# Side-chain changes in a minibinder against a fimbrial chaperone

The target was a fimbrial biogenesis chaperone from Enterobacteriaceae.

Target sequence: MKKALIIATVTATVLWGTAVQAGVVIGGTRIIYNGGEKESTIEVRNRDKTPWLIQSWTDDNGLQGQNKNAPKTPFQVTPSLYKLGAASSDILHITLTEDTLPKDKESLYWINIKSIPEVAKAKGNALTISVNQRFKLIYRPVGLKAPAEADYKKITFNVQGKKIRVNNPTPYWFTFYSLKAGGKAVNTAGKMVPPKSQINYVLPSGVTSNEVSWQVINDYGGNSSTLAAKAKTK

Starting binder sequence: QRDPLLRRYIFYLKYRGENGLKFSYPTTADDILDDPLDTEPVEDFDDSTEEGRLRLIRFVIRRIARRLARRVAAAQ

The two are predicted to dock like this:
């Protein structure tokens, strides 16, 4: 009898938690900080009927997220902690605090925007879920133009055993939207191609062609045209 | 390769019982989406749009809730 009541109560609390869905959206998928500008901005919108606490910061941890030992970054996000009211929006300001970054290639950082629901303050049994939405923060030095289709075409490929090596001679960080070798998808998740550098991906089994096709994600979060080239082989 | 955003997001679970905090830990979308006990098909999200990103978050939150409900039921 009491076990059934406890189960029903916990079940109802969990289902209620899922009914209070996260309604905070970010106005973009990345931030390009153009060198020489005073700041960059990004919009935060609360599409929910309840207020949310917003906590924001930068790091260089990539997919690891919050790390107590993470190095300090040359960026500051303002405000760093505030209450975003129901159906409201606000602007976060990103400023460069040190002029120490390379001037001949892009630098990659991350912005973290953590939304914390007010429901977390309720008494009794409660489940709350806070979401840290992490976005790329790309520093583009003064004098470096936004990348164009011609820049995406400069990427080259070598097939080496069970690996495909991607060469990026450009000063830009690239993220693949898709990469196919011999028509078969290559898993590029979690691995951007650094500027003036190389990275390897696992070549899928059964690839017999040296034809490569790809799309990259542009500054606005959209896809490039489909690009194609032949890979070098050993 | 379609969803680098899933690797970015961190979900912080916090459960408070009558006697205070019961558990608090972070998890990732990959951990939640790879749960073999959840039979709901993984949706294909367009993370280039605000709506797609919001649907991704809500989808993962729903799976977290189902996982926790299963764990509570099993503790009977």
């Amino acid at each position: 009898m009491k076990k059934a009541l406890i189960i029903a109560t916990v079940t109802a609390t969990v289902l209620w938690g899922t009914a209070v869905q996260a309604g905070v959206v970010i106005g973009g998928t990345r931030i390009i900080y153009n060198g020489g500008e005073k700041e960059s901005t990004i919009e935060v919108r609360n599409r929910d009927k309840t207020p949310w606490l917003i906590q924001s910061w930068t790091d260089d941890n990539g997919l690891q997220g919050q790390n107590k030992n993470a190095p300090k970054t040359p960026f500051q996000v303002t405000p760093s902690l505030y209450k975003l009211g129901a159906a409201s929006s606000d602007i976060l300001h990103i400023t460069l605090t040190e002029d120490t970054l390379p001037k001949d290639k892009e630098s990659l950082y991350w912005i973290n925007i953590k939304s914390i629901p007010e429901v977390a303050k309720a008494k009794g049994n409660a489940l709350t879920i806070s979401v840290n939405q992490r976005f790329k923060l790309i520093y583009r030095p003064v004098g470096l133009k936004a990348p164009a289709e011609a820049d995406y075409k400069k990427i080259t490929f070598n097939v080496q055993g069970k690996k495909i090596r991607v060469n990026n001679p450009t000063p830009y960080w690239f993220t693949f939207y898709s990469l196919k070798a011999g028509g078969k998808a290559v898993n590029t998740a979690g691995k951007m191609v650094p500027p003036k550098s190389q990275i390897n991906y696992v070549l899928p089994s059964g690839v017999t062609s040296n034809e490569v096709s790809w799309q990259v994600i542009n500054d606005y979060g959209g896809n490039s045209s489909t690009l194609a080239a032949k890979a070098k082989t050993k | 390769q379609r969803d680098p955003l899933l690797r970015r997001y961190i979900f912080y679970l916090k459960y408070r019982g009558e006697n205070g905090l019961k558990f608090s830990y972070p998890t990732t979308a990959d951990d939640i989406l790879d749960d073999p006990l959840d039979t709901e098909p993984v949706e294909d999200f367009d993370d280039s749009t605000e709506e797609g990103r919001l649907r991704l978050i809500r989808f993962v939150i729903r799976r977290i809730a189902r996982r926790l409900a299963r764990r509570v039921a099993a503790a009977q």

Every structure and binding outcome here came from computation, with nothing measured in the laboratory.

## 1. Positions 14, 15 and 64

The starting binder, the first template, received arginine in place of both Lys14 and Tyr15, and leucine in place of Ile64. In the binder's first strand, Lys14 had paired backbones with target Thr128, while Tyr15 lay against target Asn125, Ala126 and Leu127. Ile64, in the second helix, had touched target Ile129.

The predicted effect was that binding got much weaker. No reliable placement on the target emerged, so no single change could be blamed.

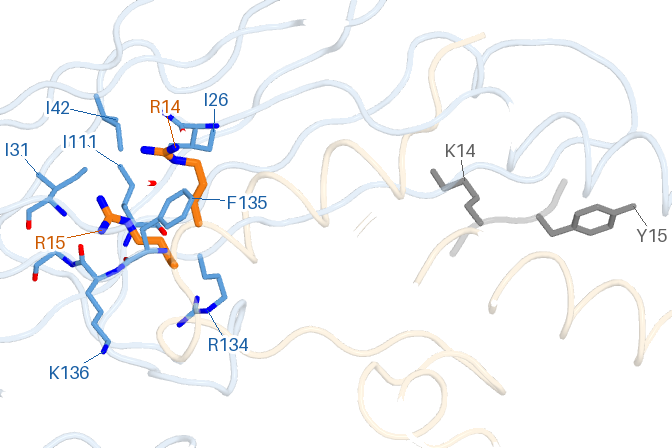
Arginine in place of Lys14 and Tyr15, overlaid on the template's pose, with old side chains gray, new ones orange and target residues, including Ile26, Arg134 and Phe135, blue. The close-ups each come from a single predicted structure, whose polar contacts are dashed; the text follows the consensus of the predictions, so the two can differ.

## 2. Position 12

This mutant had glutamine in place of Tyr12, a strand residue that had hydrogen-bonded to target Gln66 and rested against target Lys114 and Ser130.

It was expected to bind about as well as the template, which was retained. Glutamine lost those side-chain contacts but kept the backbone bond to target Ser130, suggesting that strand pairing mattered more here than the ring.

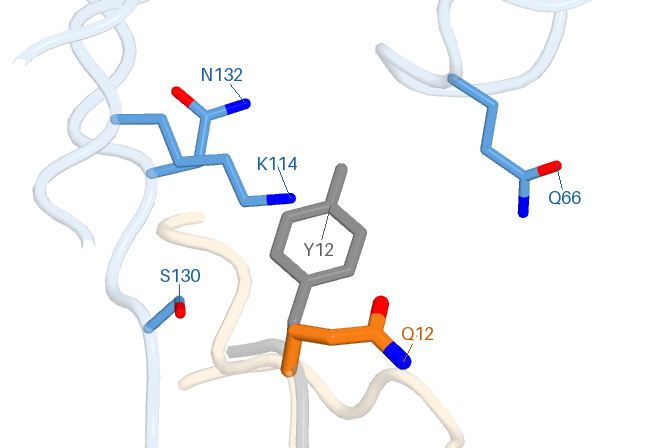
Glutamine in place of Tyr12, beside target Gln66, Lys114, Ser130 and Asn132.

## 3. Positions 7, 16 and 17

Histidine went in place of Arg7, alanine in place of Arg16 and asparagine in place of Gly17. Loop residue Arg7 had touched target Leu63 and Ala189. At the strand's end, Arg16 had paired backbones with target Ala126, and Gly17 had grazed target Gly124 and Asn125.

Taken together, the changes appeared to strongly disfavor predicted binding. The mutant could not be placed with confidence, which left the cause open.

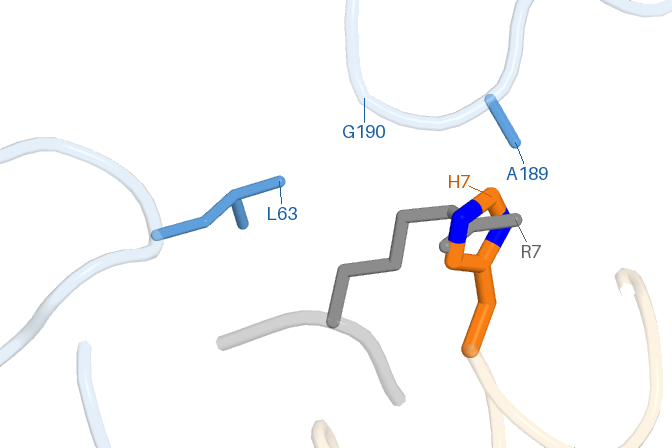
Histidine in place of Arg7, overlaid on the template's pose, with target Leu63, Ala189 and Gly190.

## 4. Positions 9, 12 and 50

The changes were serine in place of Tyr9, leucine in place of Tyr12 and tryptophan in place of Glu50. On the strand, Tyr9 had touched target Gln133, and Tyr12 target Gln66, Lys114 and Ser130. Helical Glu50 had formed a salt bridge with target Arg45.

Once these were introduced, the modelled binder became much weaker. Ser9 only skimmed the target, Leu12 kept just its backbone bond, and Trp50 spread over target Val25 through Gly27, Glu43 and Arg45. That packing may not have repaid the loss of two rings and a salt bridge.

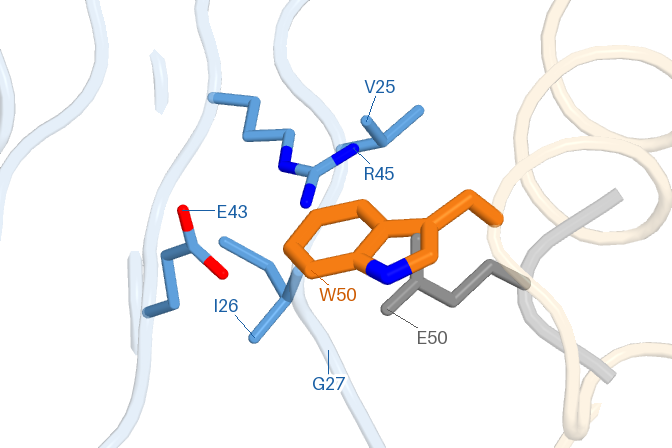
Tryptophan in place of Glu50, with target Val25, Ile26, Gly27, Glu43 and Arg45.

## 5. Position 53

Glutamine went in place of Arg53, which had reached from the second helix to touch target Thr29 and hydrogen-bond to the target backbone at Ile26 and Gly28.

The predicted effect was stronger binding, and this mutant became the template. Gln53 kept the bond to target Ile26 and settled against target Val25. The binder shifted, and its Arg7 also bonded to target Ile26. The gain may have come from this rearrangement more than from glutamine itself.

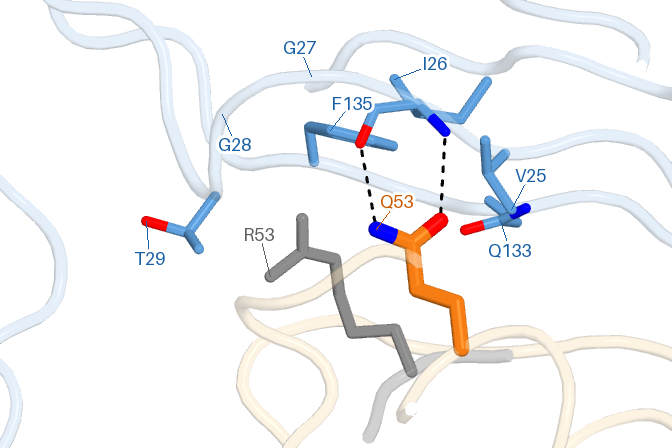
Glutamine in place of Arg53, near target Val25 through Thr29.

## 6. Position 15

This mutant carried methionine in place of Tyr15, whose ring had covered target Asn125, Ala126 and Leu127.

It was predicted to bind far less avidly than the template. The binder adopted a different pose, with Met15 merely brushing target Ala189. A broad, rigid ring probably anchored this end of the strand as a flexible side chain could not.

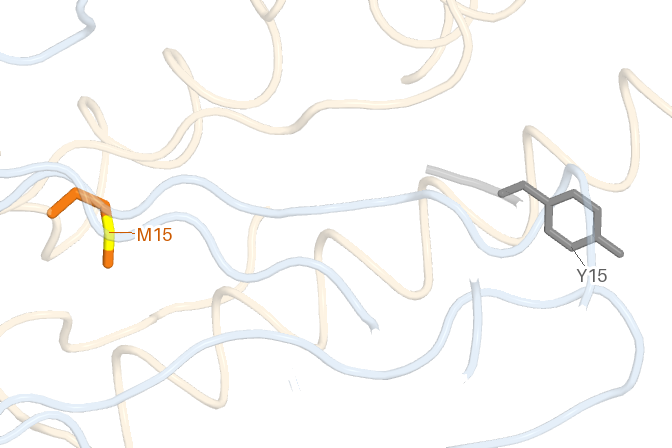
Methionine in place of Tyr15, with the template overlaid on the mutant's pose.

## 7. Position 3

Lysine went in place of Asp3, a loop residue that had made only glancing contact with target Tyr177.

On its own, the change appeared roughly neutral for computed binding and was not kept. Lys3 leaned on target Tyr177, but a flexible contact so near the binder's terminus may have been worth little.

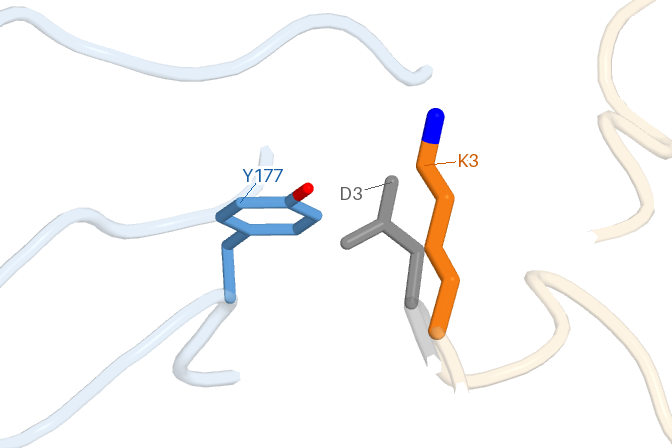
Lysine in place of Asp3, beside target Tyr177.

## 8. Position 57

The second helix received leucine in place of Ile57, which had rested on target Ala22.

With this change, the modelled binder became neither appreciably tighter nor weaker, and the template stood. Leu57 lightly touched target Val24, Val131 and Gln133, so the position seemed to tolerate either hydrophobic shape.

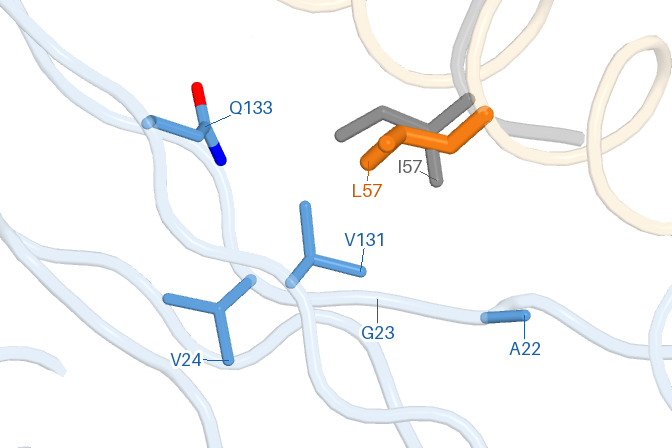
Leucine in place of Ile57, near target Ala22, Val24, Val131 and Gln133.

## 9. Positions 16, 17 and 18

Tyrosine went in place of Arg16, serine in place of Gly17 and glutamine in place of Glu18. The backbones of Arg16 and Glu18 had bonded to target Ala126 and Asn125, respectively, while Gly17 skimmed target Gly124 and Asn125.

The predicted effect was that binding weakened greatly. No dependable pose emerged. Mutant 3 had also replaced Arg16 and Gly17, hinting that the strand's end needed arginine or glycine's backbone freedom, though neither was tested alone.

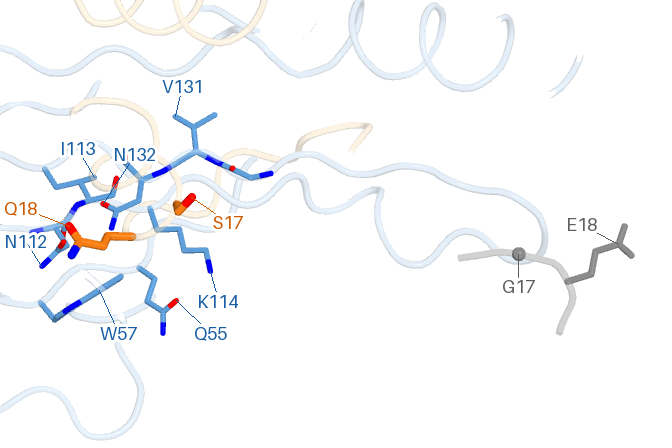
Glutamine in place of Glu18 and serine in place of Gly17, overlaid on the template's pose, with target residues including Trp57, Lys114 and Ser130.

## 10. Positions 9, 15 and 18

This mutant had glutamate in place of Tyr9, glutamine in place of Tyr15 and aspartate in place of Glu18. The tyrosines had lain on target Gln133 and Asn125 through Leu127, respectively, and Glu18's backbone had bonded to target Asn125.

It was expected to bind much less avidly than the template. In a different pose, Glu9 and Gln15 made no lasting contact, while Asp18 met target Lys136, Ala189 and Gly190. Judging from mutant 6, losing Tyr15 might have been enough.

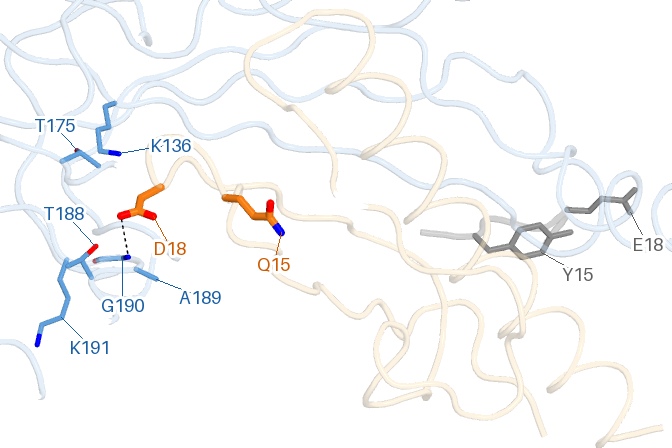
Aspartate in place of Glu18 and glutamine in place of Tyr15, with the template overlaid on the mutant's pose near target Lys136, Ala189 and Gly190.

## 11. Position 68

Tryptophan went in place of Leu68, late in the second helix, where leucine had scarcely reached target Val14 and Leu127.

Taken alone, the change appeared to disfavor predicted binding. Trp68 pressed against target Val10 and Leu127, but binder Phe23 lost its own contact with that leucine, and binder Ile61 and Val72 lost contacts too. The bulky ring may have displaced neighboring packing.

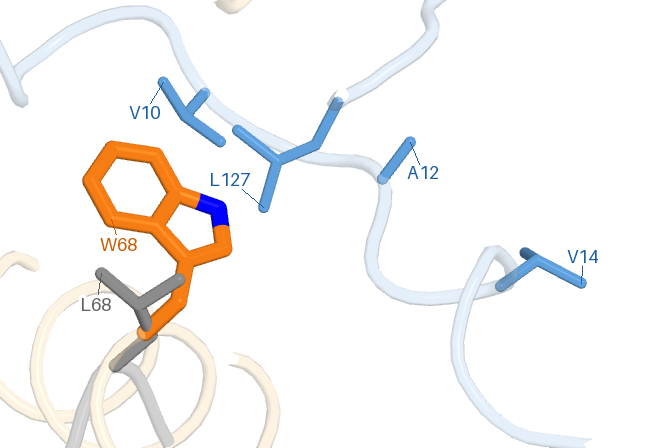
Tryptophan in place of Leu68, with target Val10, Ala12, Val14 and Leu127.

## 12. Position 48

Glutamine went in place of Ser48, a loop residue just within reach of target Thr29.

Once it was introduced, the binder became a weaker one in the prediction. Gln48 lay against target Thr29 and hydrogen-bonded to the backbone of target Tyr220. Binder Phe23, Ile61 and Ala65 lost contacts, but the contacts did not clearly explain the result.

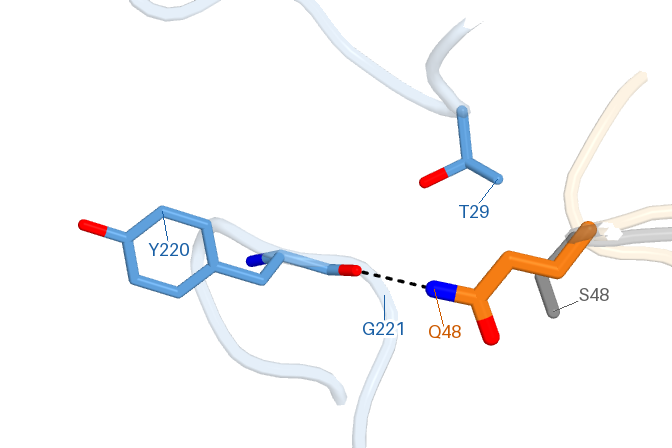
Glutamine in place of Ser48, beside target Thr29, Tyr220 and Gly221.

## 13. Positions 6, 9 and 14

The changes were proline in place of Leu6 and arginine in place of both Tyr9 and Lys14. Loop residue Leu6 had touched target Thr29 and Ile217, Tyr9 had covered target Gln133, and Lys14 had paired with target Thr128.

The computed effect was much weaker binding. Pro6 held no consistent contact, although Arg9 hydrogen-bonded to target Gln133 and Arg14 kept the pairing. Lost hydrophobic packing was a plausible cause, but the changes were not separated.

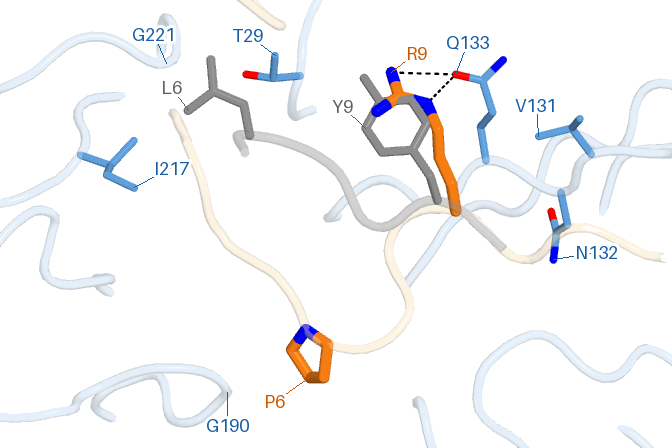
Arginine in place of Tyr9 and proline in place of Leu6, near target Thr29, Gln133 and Ile217.

## 14. Positions 7, 13 and 68

This mutant had isoleucine in place of Arg7 and valine in place of both Leu13 and Leu68. Arg7 had hydrogen-bonded to target Ile26, Gly28 and Gln133 and touched target Phe135. Strand residue Leu13 had grazed target Thr128 and Ile129, and Leu68 target Val14 and Leu127.

The mutant was predicted to bind more avidly than the template, and replaced it. Ile7 nestled against target Thr29 and Gln133, Val68 met target Leu127, and Val13 stayed marginal. Binder Arg16 and Glu18 gained bonds to the target backbone at Ala122 and Gly124. Compact, branched side chains may have seated the binder better, though none could be credited individually.

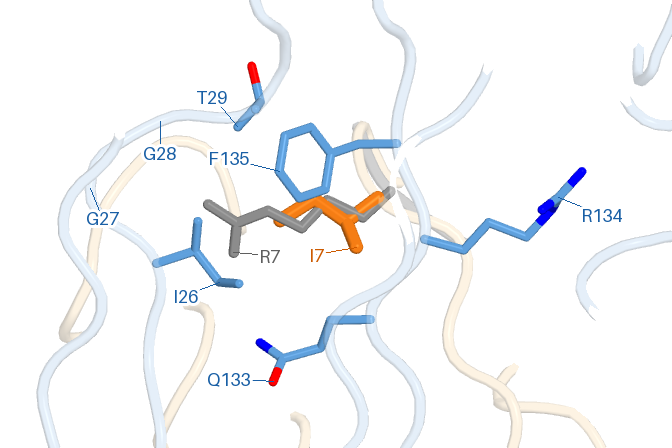
Isoleucine in place of Arg7, near target Ile26, Thr29, Gln133 and Phe135.

## 15. Position 53

Arginine returned in place of Gln53, which had touched target Val25 and Ile26 and bonded to the latter's backbone.

By itself, the change appeared about neutral for predicted binding, so glutamine stayed. Arg53 kept the bond without the packing. Glutamine's earlier advantage seemed to depend on context, perhaps on binder Arg7, now gone.

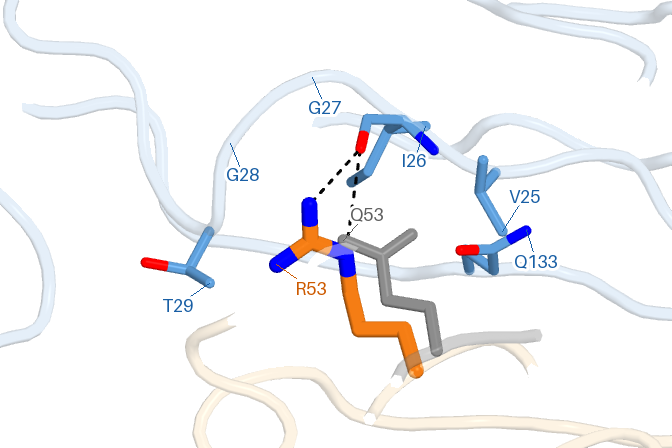
Arginine in place of Gln53, near target Val25 through Thr29 and Gln133.

## The final design and what the target wants

Mutant 14 was the best overall, with a confidently modelled interface and far stronger predicted binding than the start. It carried isoleucine in place of Arg7, valine in place of Leu13 and Leu68, and glutamine in place of Arg53.

Final sequence: QRDPLLIRYIFYVKYRGENGLKFSYPTTADDILDDPLDTEPVEDFDDSTEEGQLRLIRFVIRRIARRVARRVAAAQ

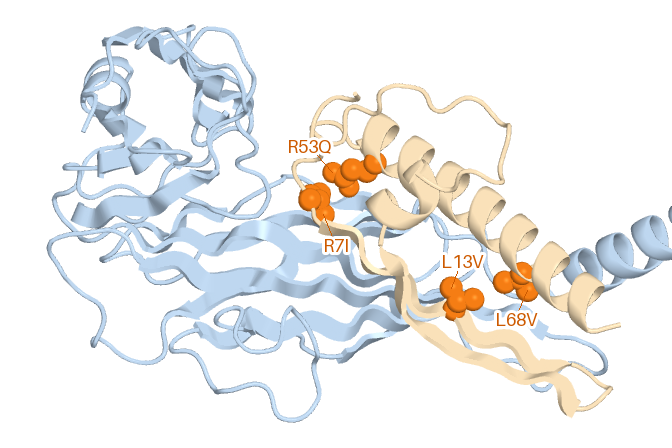
The final complex, with the target pale blue, the binder pale orange and side chains differing from the start as orange spheres.

The predictions favored a binder strand pairing through positions 8, 10, 12, 14 and 16 with the target backbone from Arg134 to Ala126. Binder Tyr15 had the clearest support as an anchor, whereas the ring at 12 was dispensable. Binder Phe11 covered target Ile129 and Val131 but was never varied.

Around the strand, the favored binder had hydrophobic loop residues at 6 and 7, aliphatic helix residues at 54, 57, 61, 64 and 68, and a hydrogen-bond donor at 53. Its glutamates at 50 and 51 faced target Arg45 and Arg47.

The predictions argued against replacing binder Tyr15, or placing tryptophan at 68 or glutamine at 48. On the weaker evidence of combined changes, they also favored leaving binder Leu6, Tyr9, Lys14 and Arg16 through Glu18 alone.